# Redesigning a nanobody against a DUF7660 domain, change by change

The target is a bacterial DUF7660 domain-containing protein; the name marks a domain of unknown function. Both the structures and the rankings below are computed, judged at the modelled interface, and not measured in a lab. Whether any of these designs really binds is unknown.

Target sequence: MNPTLFELVNKVADETTFLNFLDALRKDKLANEEWANETIELFLDAAVEWGTASTNGLPYYEKPDNPWRRCAQILYMGKVYE

The binder is a nanobody, a single antibody domain that recognises its target mainly through three loops, CDR1 to CDR3. Residues are numbered sequentially along each chain, not by an antibody scheme.

Starting binder: QVQLVESGGGLVQAGGSLRLSCAASGRSIRTYTIGWFRQAQGKEREFVATITLRSGSTYYTNSVKGRFTISRDDATNTVYLQMNSLKPEDTAIYYCAATRTSLYETLSYAWVYDYWGQGTQVTVSS

Here is the predicted structure of the unmutated complex.
Amino acid sequence: MNPTLFELVNKVADETTFLNFLDALRKDKLANEEWANETIELFLDAAVEWGTASTNGLPYYEKPDNPWRRCAQILYMGKVYE
Amino acid sequence: QVQLVESGGGLVQAGGSLRLSCAASGRSIRTYTIGWFRQAQGKEREFVATITLRSGSTYYTNSVKGRFTISRDDATNTVYLQMNSLKPEDTAIYYCAATRTSLYETLSYAWVYDYWGQGTQVTVSS
């Protein structure tokens, strides 16, 4: 079974795994998978909103010390956060 | 900001029923996906059920399918978890939580939920 985008984002640890995640995110959009945010503008808005709201963590979200993983999480939330 | 308050927990015999409530204030509950999570003593928090923002699609963890039903009442701004055929294994603190995501792949993961209630204890005796 291939890992989901959600599984891949949580495995990002360095530039290489970040670029692999980014490529997977791109392929997910090209494959017409369901996205909450269909335009670049909506995607960026969602990423900014969630990224800002989670800057100090959330009750069950510990912001990772790893900046590659944190950035990947913000990009992933661009897909799913409304 | 939305604030969530759970109620309806208690002690019940195995095979019994309880209905949990998650009352929201500050914002319309319809604009959030609401999830129920539970945490038993000494165990990790686990996903139980969710009802998605706007559409109200529902999803359940396998161990509760057929026994638990999540529903939403917009008039009272409340989400319910009807728990039937309760087992001792259902004993836990139950939390409701709210997120602005609705895609299936995210709904079972606690870290995507922004707002959480205080929890309500459910104890199922054998």
């Amino acid at each position: 079974m291939n890992p989901t985008l959600f599984e891949l984002v949580n495995k990002v640890a360095d530039e290489t795994t970040f670029l692999n995640f980014l490529d997977a995110l791109r392929k997910d959009k090209l494959a017409n998978e369901e996205w909450a945010n269909e335009t670049i503008e909506l995607f960026l808005d969602a990423a900014v909103e969630w990224g800002t709201a989670s800057t100090n963590g959330l009750p069950y979200y510990e912001k990772p010390d790893n900046p590659w993983r944190r950035c990947a999480q913000i990009l992933y939330m661009g897909k799913v956060y409304e | 900001q939305v604030q969530l308050v759970e109620s309806g927990g208690g002690l019940v015999q195995a095979g019994g029923s309880l209905r949990l409530s998650c009352a929201a204030s500050g914002r319309s509950i319809r604009t959030y996906t609401i999830g129920w999570f539970r945490q038993a003593q000494g165990k990790e928090r686990e996903f139980v059920a969710t009802i998605t923002l706007r559409s109200g699609s529902t999803y359940y963890t396998n161990s509760v399918k057929g026994r638990f039903t999540i529903s939403r009442d917009d008039a009272t701004n409340t989400v319910y978890l009807q728990m039937n055929s309760l087992k001792p294994e259902d004993t836990a603190i139950y939390y409701c939580a709210a997120t602005r995501t609705s895609l299936y792949e995210t709904l079972s993961y606690a870290w995507v939920y922004d707002y959480w209630g205080q929890g309500t204890q459910v104890t199922v005796s054998s």

The site on the target mixes greasy and acidic surface. Its helices contribute F6, V9, W50, Y76, M77 and V80, along with the polar N10 and the positively charged K79. Its loops add Y60, Y61 and Y81 and the acidic E34, E62 and E82. In the starting model, CDR3 does most of the work: binder W111 packs against target F6, W50, Y61 and M77, while binder R100 pairs with target E49 and E82. Binder R54, in CDR2, forms a salt bridge with E82.

Each candidate below changes two binder residues in the parent sequence, the best design so far.

## R100F + S102G

This candidate swaps two CDR3 residues, and it ranks lower than the parent sequence. R100 has a salt bridge with target E49 and hydrogen bonds with E82, and S102 also hydrogen-bonds to E82. The variant has no reliable modelled placement, so its new contacts can't be read. Losing a positive charge beside acidic residues probably hurts, though the two changes aren't separated.

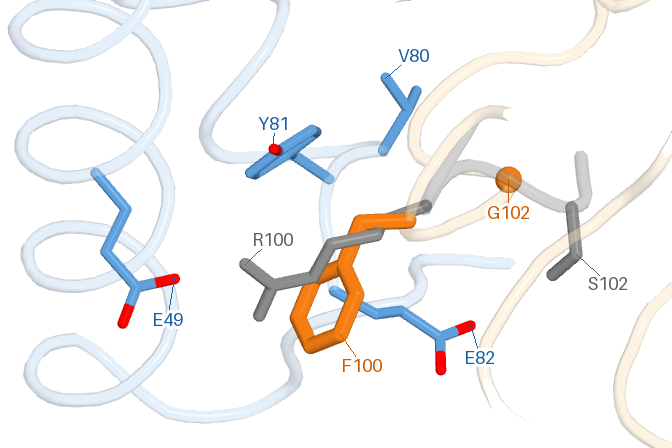
R100F and S102G near target residues E49, V80, Y81 and E82, with the old side chains gray, the new ones orange and the target blue; the variant is laid onto the earlier pose. Dashes in these pictures mark polar contacts in a single prediction; a bond that most other predictions lack is treated as absent in the text.

## L53I + S102A

Here L53 in CDR2 becomes isoleucine and S102 in CDR3 becomes alanine. Predicted binding is reduced. Both parent residues meet target E82, L53 by packing and S102 through a hydrogen bond. Alanine can't make that side-chain bond, which may contribute, but the variant's pose is too uncertain to show what replaces it.

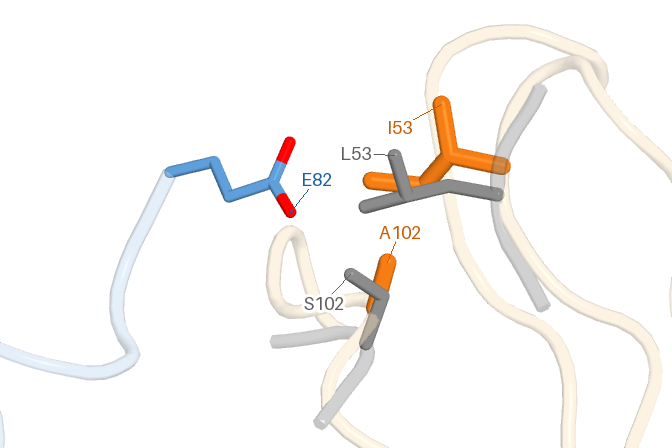
L53I and S102A near target residue E82.

## R100L + S102N

Both CDR3 positions change again, this time to leucine and asparagine, and the candidate comes out behind in the prediction. As with phenylalanine, leucine removes the positive charge that R100 offers to E49 and E82. Asparagine is still polar, so lost polarity at 102 is a weaker explanation. The model gives no dependable view of the new contacts.

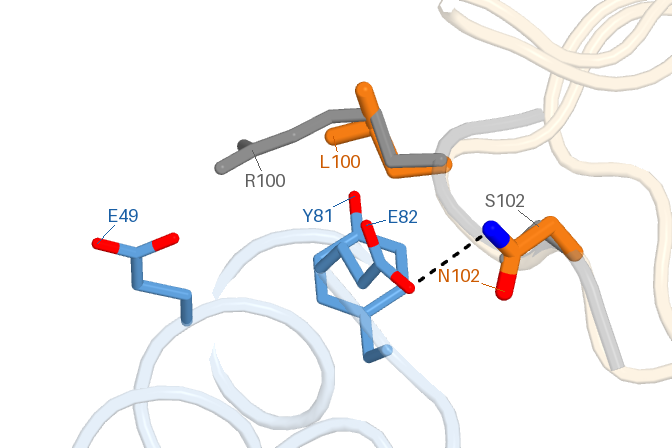
R100L and S102N near target residues E49, Y81 and E82.

## R54A + L103F

This candidate trims R54 in CDR2 to alanine and turns L103 in CDR3 into phenylalanine. It ranks higher and becomes the new parent sequence, so both changes are carried forward. A54 no longer touches the target, and the salt bridge with E82 is gone. F103 keeps L103's packing on E34, K79 and V80 and adds W35. Nearby, T101 gains a hydrogen bond to the backbone of V80, while E105 gives up its salt bridge with K79. The wider reach of an aromatic ring may help, but the gain belongs to the pair.

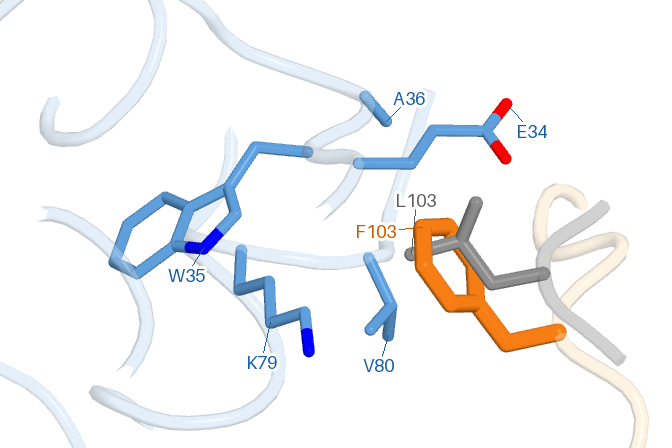
L103F near target residues E34, W35, A36, K79 and V80.

## F103W + E105Y

Two CDR3 residues become larger aromatics, and predicted binding is sharply reduced. In the parent, F103 packs on E34, W35, K79 and V80, while E105 touches F6 and hydrogen-bonds to Y76. The variant's binding mode is unclear. One possibility is that the added bulk doesn't fit, at either position or both.

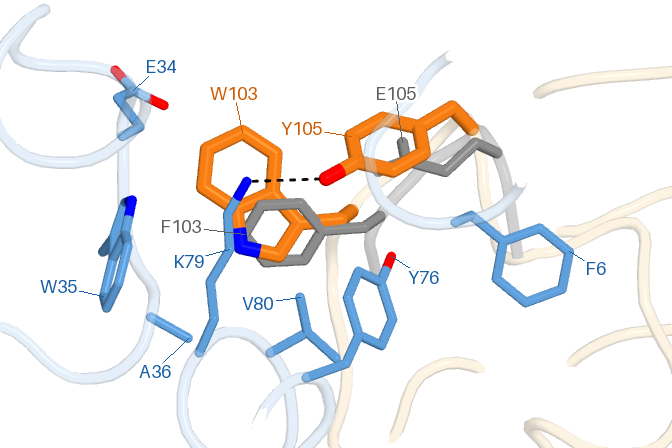
F103W and E105Y near target residues F6, E34, W35, A36, Y76, K79 and V80.

## T101F + T106W

Two CDR3 threonines give way to phenylalanine and tryptophan, and the candidate ranks far lower. T101 hydrogen-bonds to the backbone of V80 and packs on it; T106 rests against F6 and Y76. Neither replacement has a trustworthy modelled position. Both are much bulkier than threonine, and phenylalanine can't make T101's hydrogen bond, so crowding or lost polarity could be to blame.

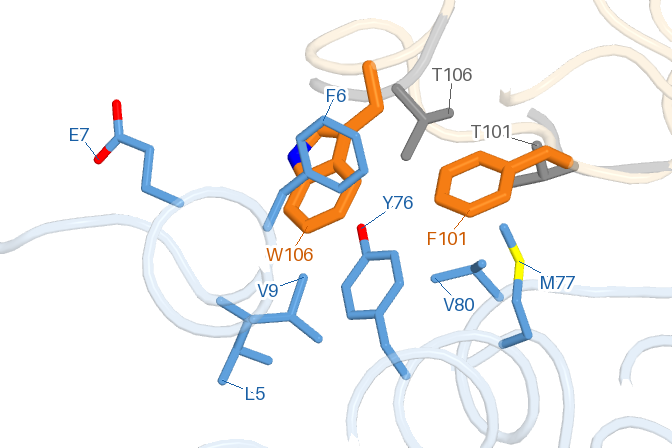
T101F and T106W near target residues L5, F6, E7, V9, Y76, M77 and V80, with the variant laid onto the earlier pose.

## R100F + E105W

This pair puts aromatics in place of two charged CDR3 residues. The modelled interaction gets much weaker. R100 packs on Y81 and E82 and shares a backbone-to-backbone hydrogen bond with E82, while E105 contacts F6 and Y76. No clear pose emerges for the variant. Removing the arginine's charge near E82 is again a plausible cost, but tryptophan at 105 may matter as much.

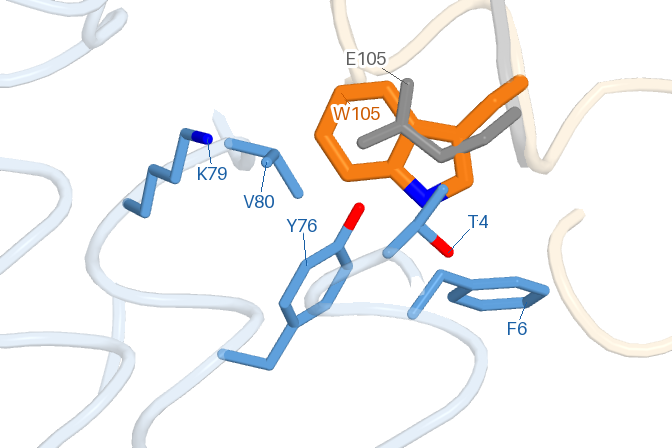
E105W near target residues T4, F6, Y76, K79 and V80, with the variant laid onto the earlier pose.

## S28T + Y104K

S28 in CDR1 becomes threonine, and Y104 in CDR3 becomes lysine. This candidate ranks far higher, and both changes pass into the new parent sequence. Yet none of the four side chains, old or new, holds a steady contact with the target. What changes is the pose: Y109 now packs on N10, W111 reaches V9, and R45 in the framework bonds to the backbone of Y60 instead of its side chain. F103 loses W35 and K79. The direct contacts of the changed residues don't explain the gain.

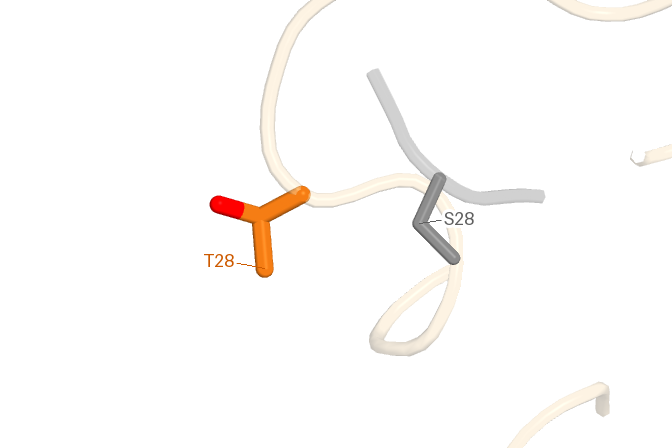
S28T, with the old binder laid onto the new pose; no target residue is close enough to be drawn.

## Y109R + V112D

Two CDR3 residues that face greasy surface become charged, and predicted binding drops steeply. Y109 packs on F6 and N10; V112 packs on F6 and M77, and its backbone hydrogen-bonds to W50. The variant can't be placed with confidence. Charged groups are a poor match for the hydrophobic F6 and M77, which probably explains at least part of the loss.

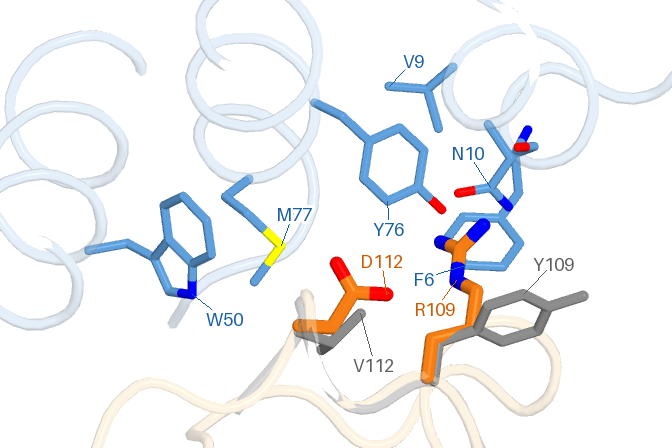
Y109R and V112D near target residues F6, V9, N10, W50, Y76 and M77, with the variant laid onto the earlier pose.

## V112F + D114I

This time both CDR3 replacements are hydrophobic, and the candidate falls far behind in the prediction. F112 still packs on F6 and M77 and adds Y76, but the backbone bond to W50 disappears. D114 had packed on W50, A53, S54 and Y81 and hydrogen-bonded to Y81; I114 keeps only the Y81 packing and picks up L58. Isoleucine's side chain can't form hydrogen bonds, a likely cost, though the whole pose also shifts.

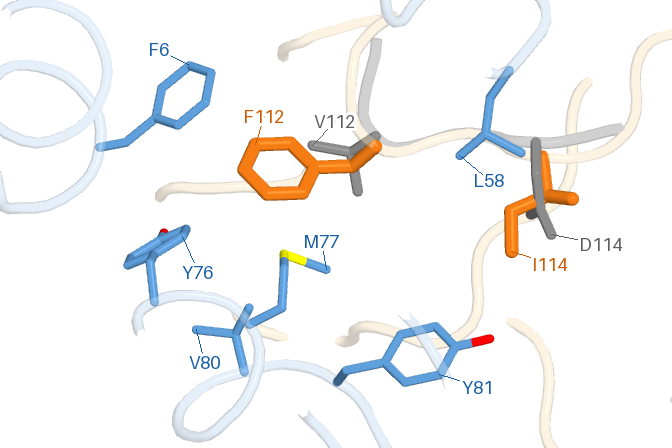
V112F and D114I near target residues F6, L58, Y76, M77, V80 and Y81, with the old binder laid onto the new pose.

## F103D + D114P

An acid replaces F103, and proline replaces D114. The combination is expected to reduce affinity substantially. D103 gains a hydrogen bond to Y76 but loses E34, keeping V80. P114 retains all of D114's packing but not its hydrogen bond to Y81, a loss that may weigh heavily. Binder E105 also ends up near target E7, a like charge.

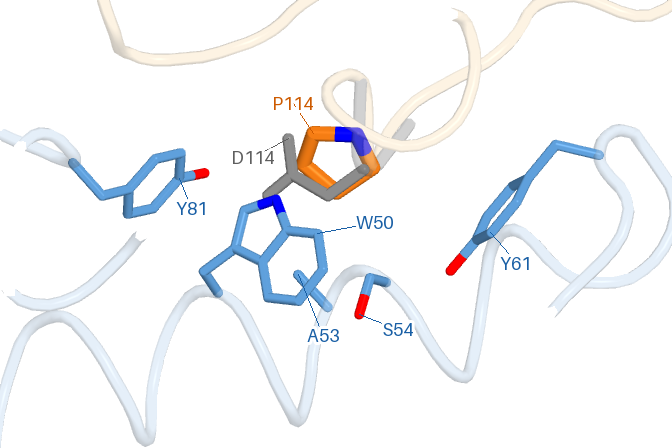
D114P near target residues W50, A53, S54, Y61 and Y81.

## F103T + D114E

F103 becomes the smaller, more polar threonine, and D114 becomes glutamate. Predicted binding is about unchanged, so the parent sequence stays. T103 makes only slight contact with Y76 and V80. E114 keeps all of D114's packing and its hydrogen bond to Y81, and adds one to W50. Keeping an acid at 114 may offset what is lost at 103.

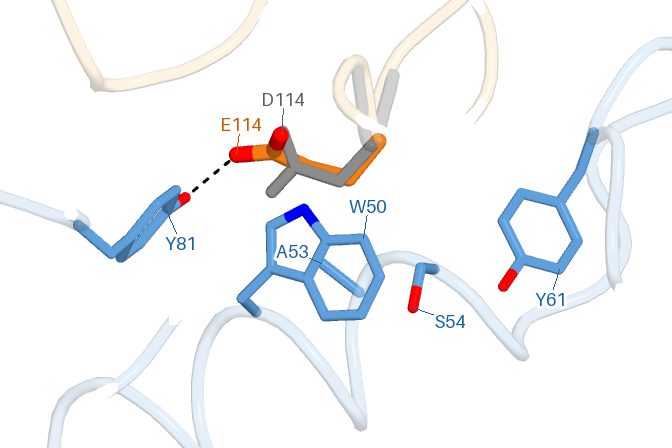
D114E near target residues W50, A53, S54, Y61 and Y81.

## S102H + F103V

Neighbouring CDR3 residues change to histidine and valine, and this candidate ranks far lower. On paper the contacts look respectable: H102 packs on E82, which S102 only grazes, and V103 keeps E34 and V80 while adding A36. E105 even regains its salt bridge with K79. The pose shifts, but the contacts don't account for so large a drop.

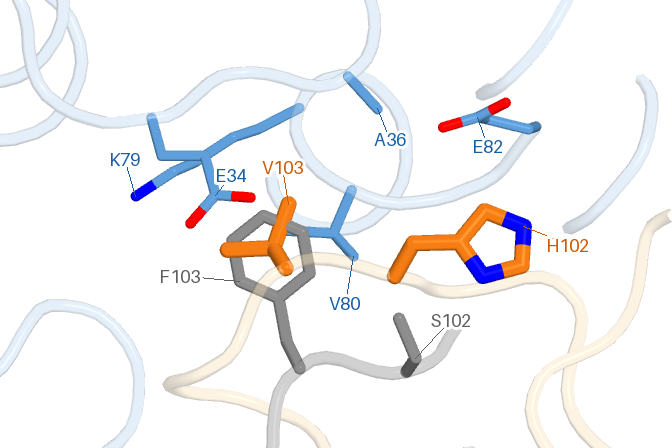
S102H and F103V near target residues E34, A36, K79, V80 and E82.

## R100L + F103Y

Leucine returns at 100, now beside tyrosine at 103, and the modelled interaction weakens greatly. R100 has backbone and side-chain hydrogen bonds with E82, and F103 packs on E34 and V80. The variant's pose is unresolved. Loss of the arginine's charge is the likelier problem, since tyrosine keeps an aromatic ring, but the pair can't be split.

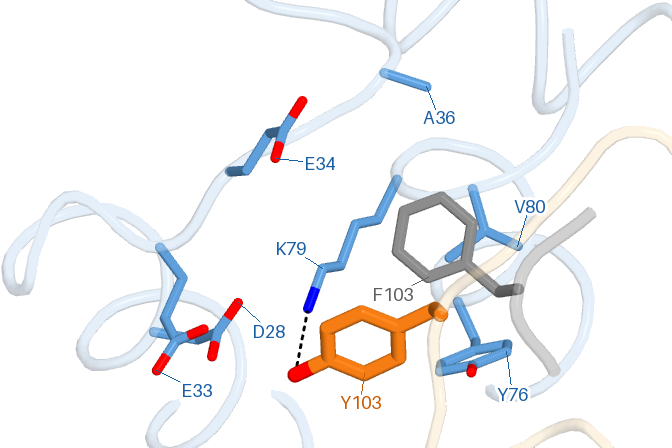
F103Y near target residues D28, E33, E34, A36, Y76, K79 and V80.

## Y113W + Y115P

Two tyrosines late in CDR3 become tryptophan and proline, and predicted binding is far lower. Y113 only brushes Y61, whereas Y115 packs on A53 and L58. The model can't settle where the replacements sit. Proline lacks the aromatic ring that covers A53 and L58, a plausible cause.

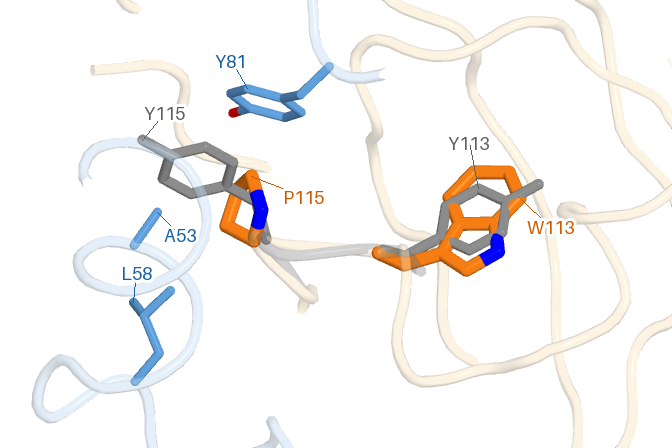
Y113W and Y115P near target residues A53, L58 and Y81, with the variant laid onto the earlier pose.

## T101V + Y109W

Valine replaces T101, and tryptophan replaces Y109. The candidate ranks lower. V101 packs on M77, V80 and Y81 but can't form T101's side-chain hydrogen bond to the backbone of V80, which may be part of the cost. W109 keeps F6 and loses N10. The pose moves too, and W111 loses V9 and its hydrogen bond to N10.

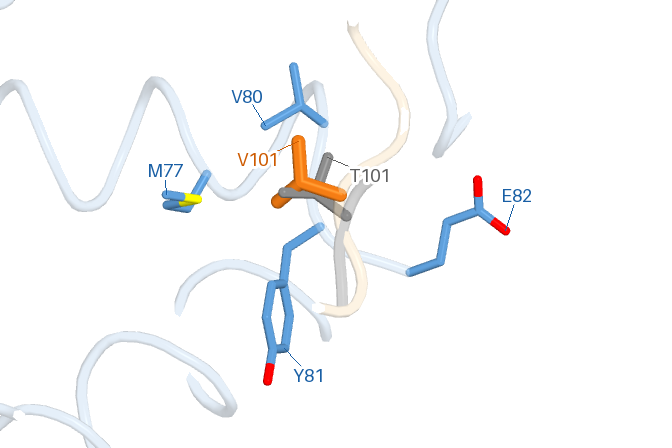
T101V near target residues M77, V80, Y81 and E82.

## F103N + D114S

Both replacements are small and polar, and predicted binding is strongly reduced. N103 hydrogen-bonds to Y76 and still packs on V80, but not on E34. S114 bonds to W50 yet contacts only A53 otherwise, giving up Y81 altogether. Serine's shorter, uncharged side chain may be a poor stand-in for the acid.

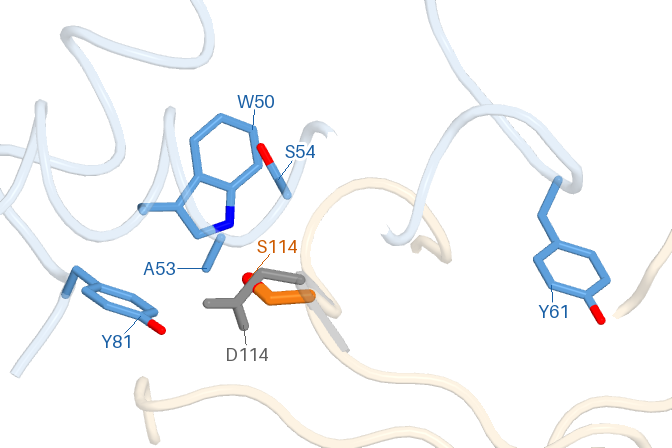
D114S near target residues W50, A53, S54, Y61 and Y81.

## V112L + Y115V

Valine becomes leucine at 112, and tyrosine becomes valine at 115. This candidate ranks far below the parent sequence. L112 keeps every contact of V112, including the backbone hydrogen bond to W50. V115 loses steady contact with A53 and L58, so the missing aromatic ring is the more likely source of the drop.

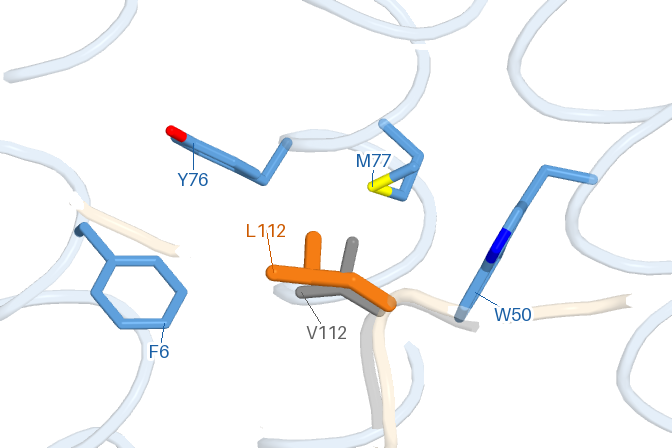
V112L near target residues F6, W50, Y76 and M77.

## The final design

The best design overall is the parent sequence formed at S28T + Y104K. It carries R54A, L103F, S28T and Y104K, and ranks far above the starting binder.

Final binder: QVQLVESGGGLVQAGGSLRLSCAASGRTIRTYTIGWFRQAQGKEREFVATITLASGSTYYTNSVKGRFTISRDDATNTVYLQMNSLKPEDTAIYYCAATRTSFKETLSYAWVYDYWGQGTQVTVSS

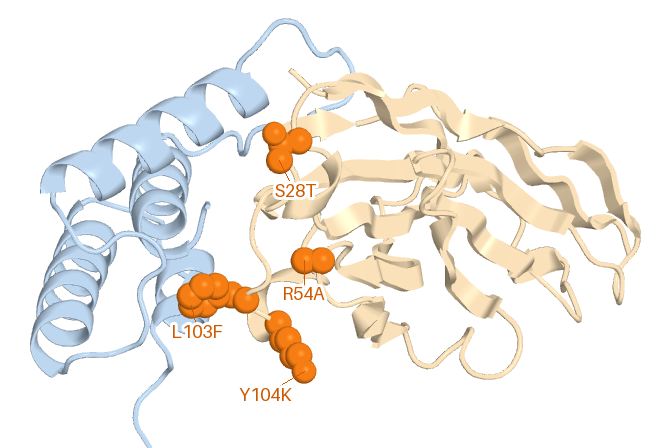
The whole final complex, with the target pale blue, the binder pale orange and the side chains that differ from the start as orange spheres.

## What this target wants from a binder

The predictions favor a CDR3 that lays aromatic and hydrophobic side chains on the greasy helices and places a few polar ones precisely. W111 is the broadest anchor, packing on F6, V9, W50, Q73 and M77, though it was never varied. Y109 and V112 support it around F6, where charge looks unwelcome. Y115 should probably stay aromatic to cover A53 and L58.

At 114, the predictions favor an acid that hydrogen-bonds to Y81: glutamate holds level in its pair, while isoleucine, proline and serine all sit in candidates that fall far behind. At 100, arginine suits acidic E82, and every candidate with phenylalanine or leucine there ranks lower. T101 is best left small and able to hydrogen-bond, and large aromatics at 105 and 106 look risky.

Position 103 is less clear. Phenylalanine is in the best design, but threonine comes out level beside D114E, so the ring may not be essential. Every change at 102 also sits in a losing pair, which favors keeping serine without proving its worth. Finally, S28T + Y104K shows that residues without steady target contacts can still matter in the prediction, for reasons the contacts leave open.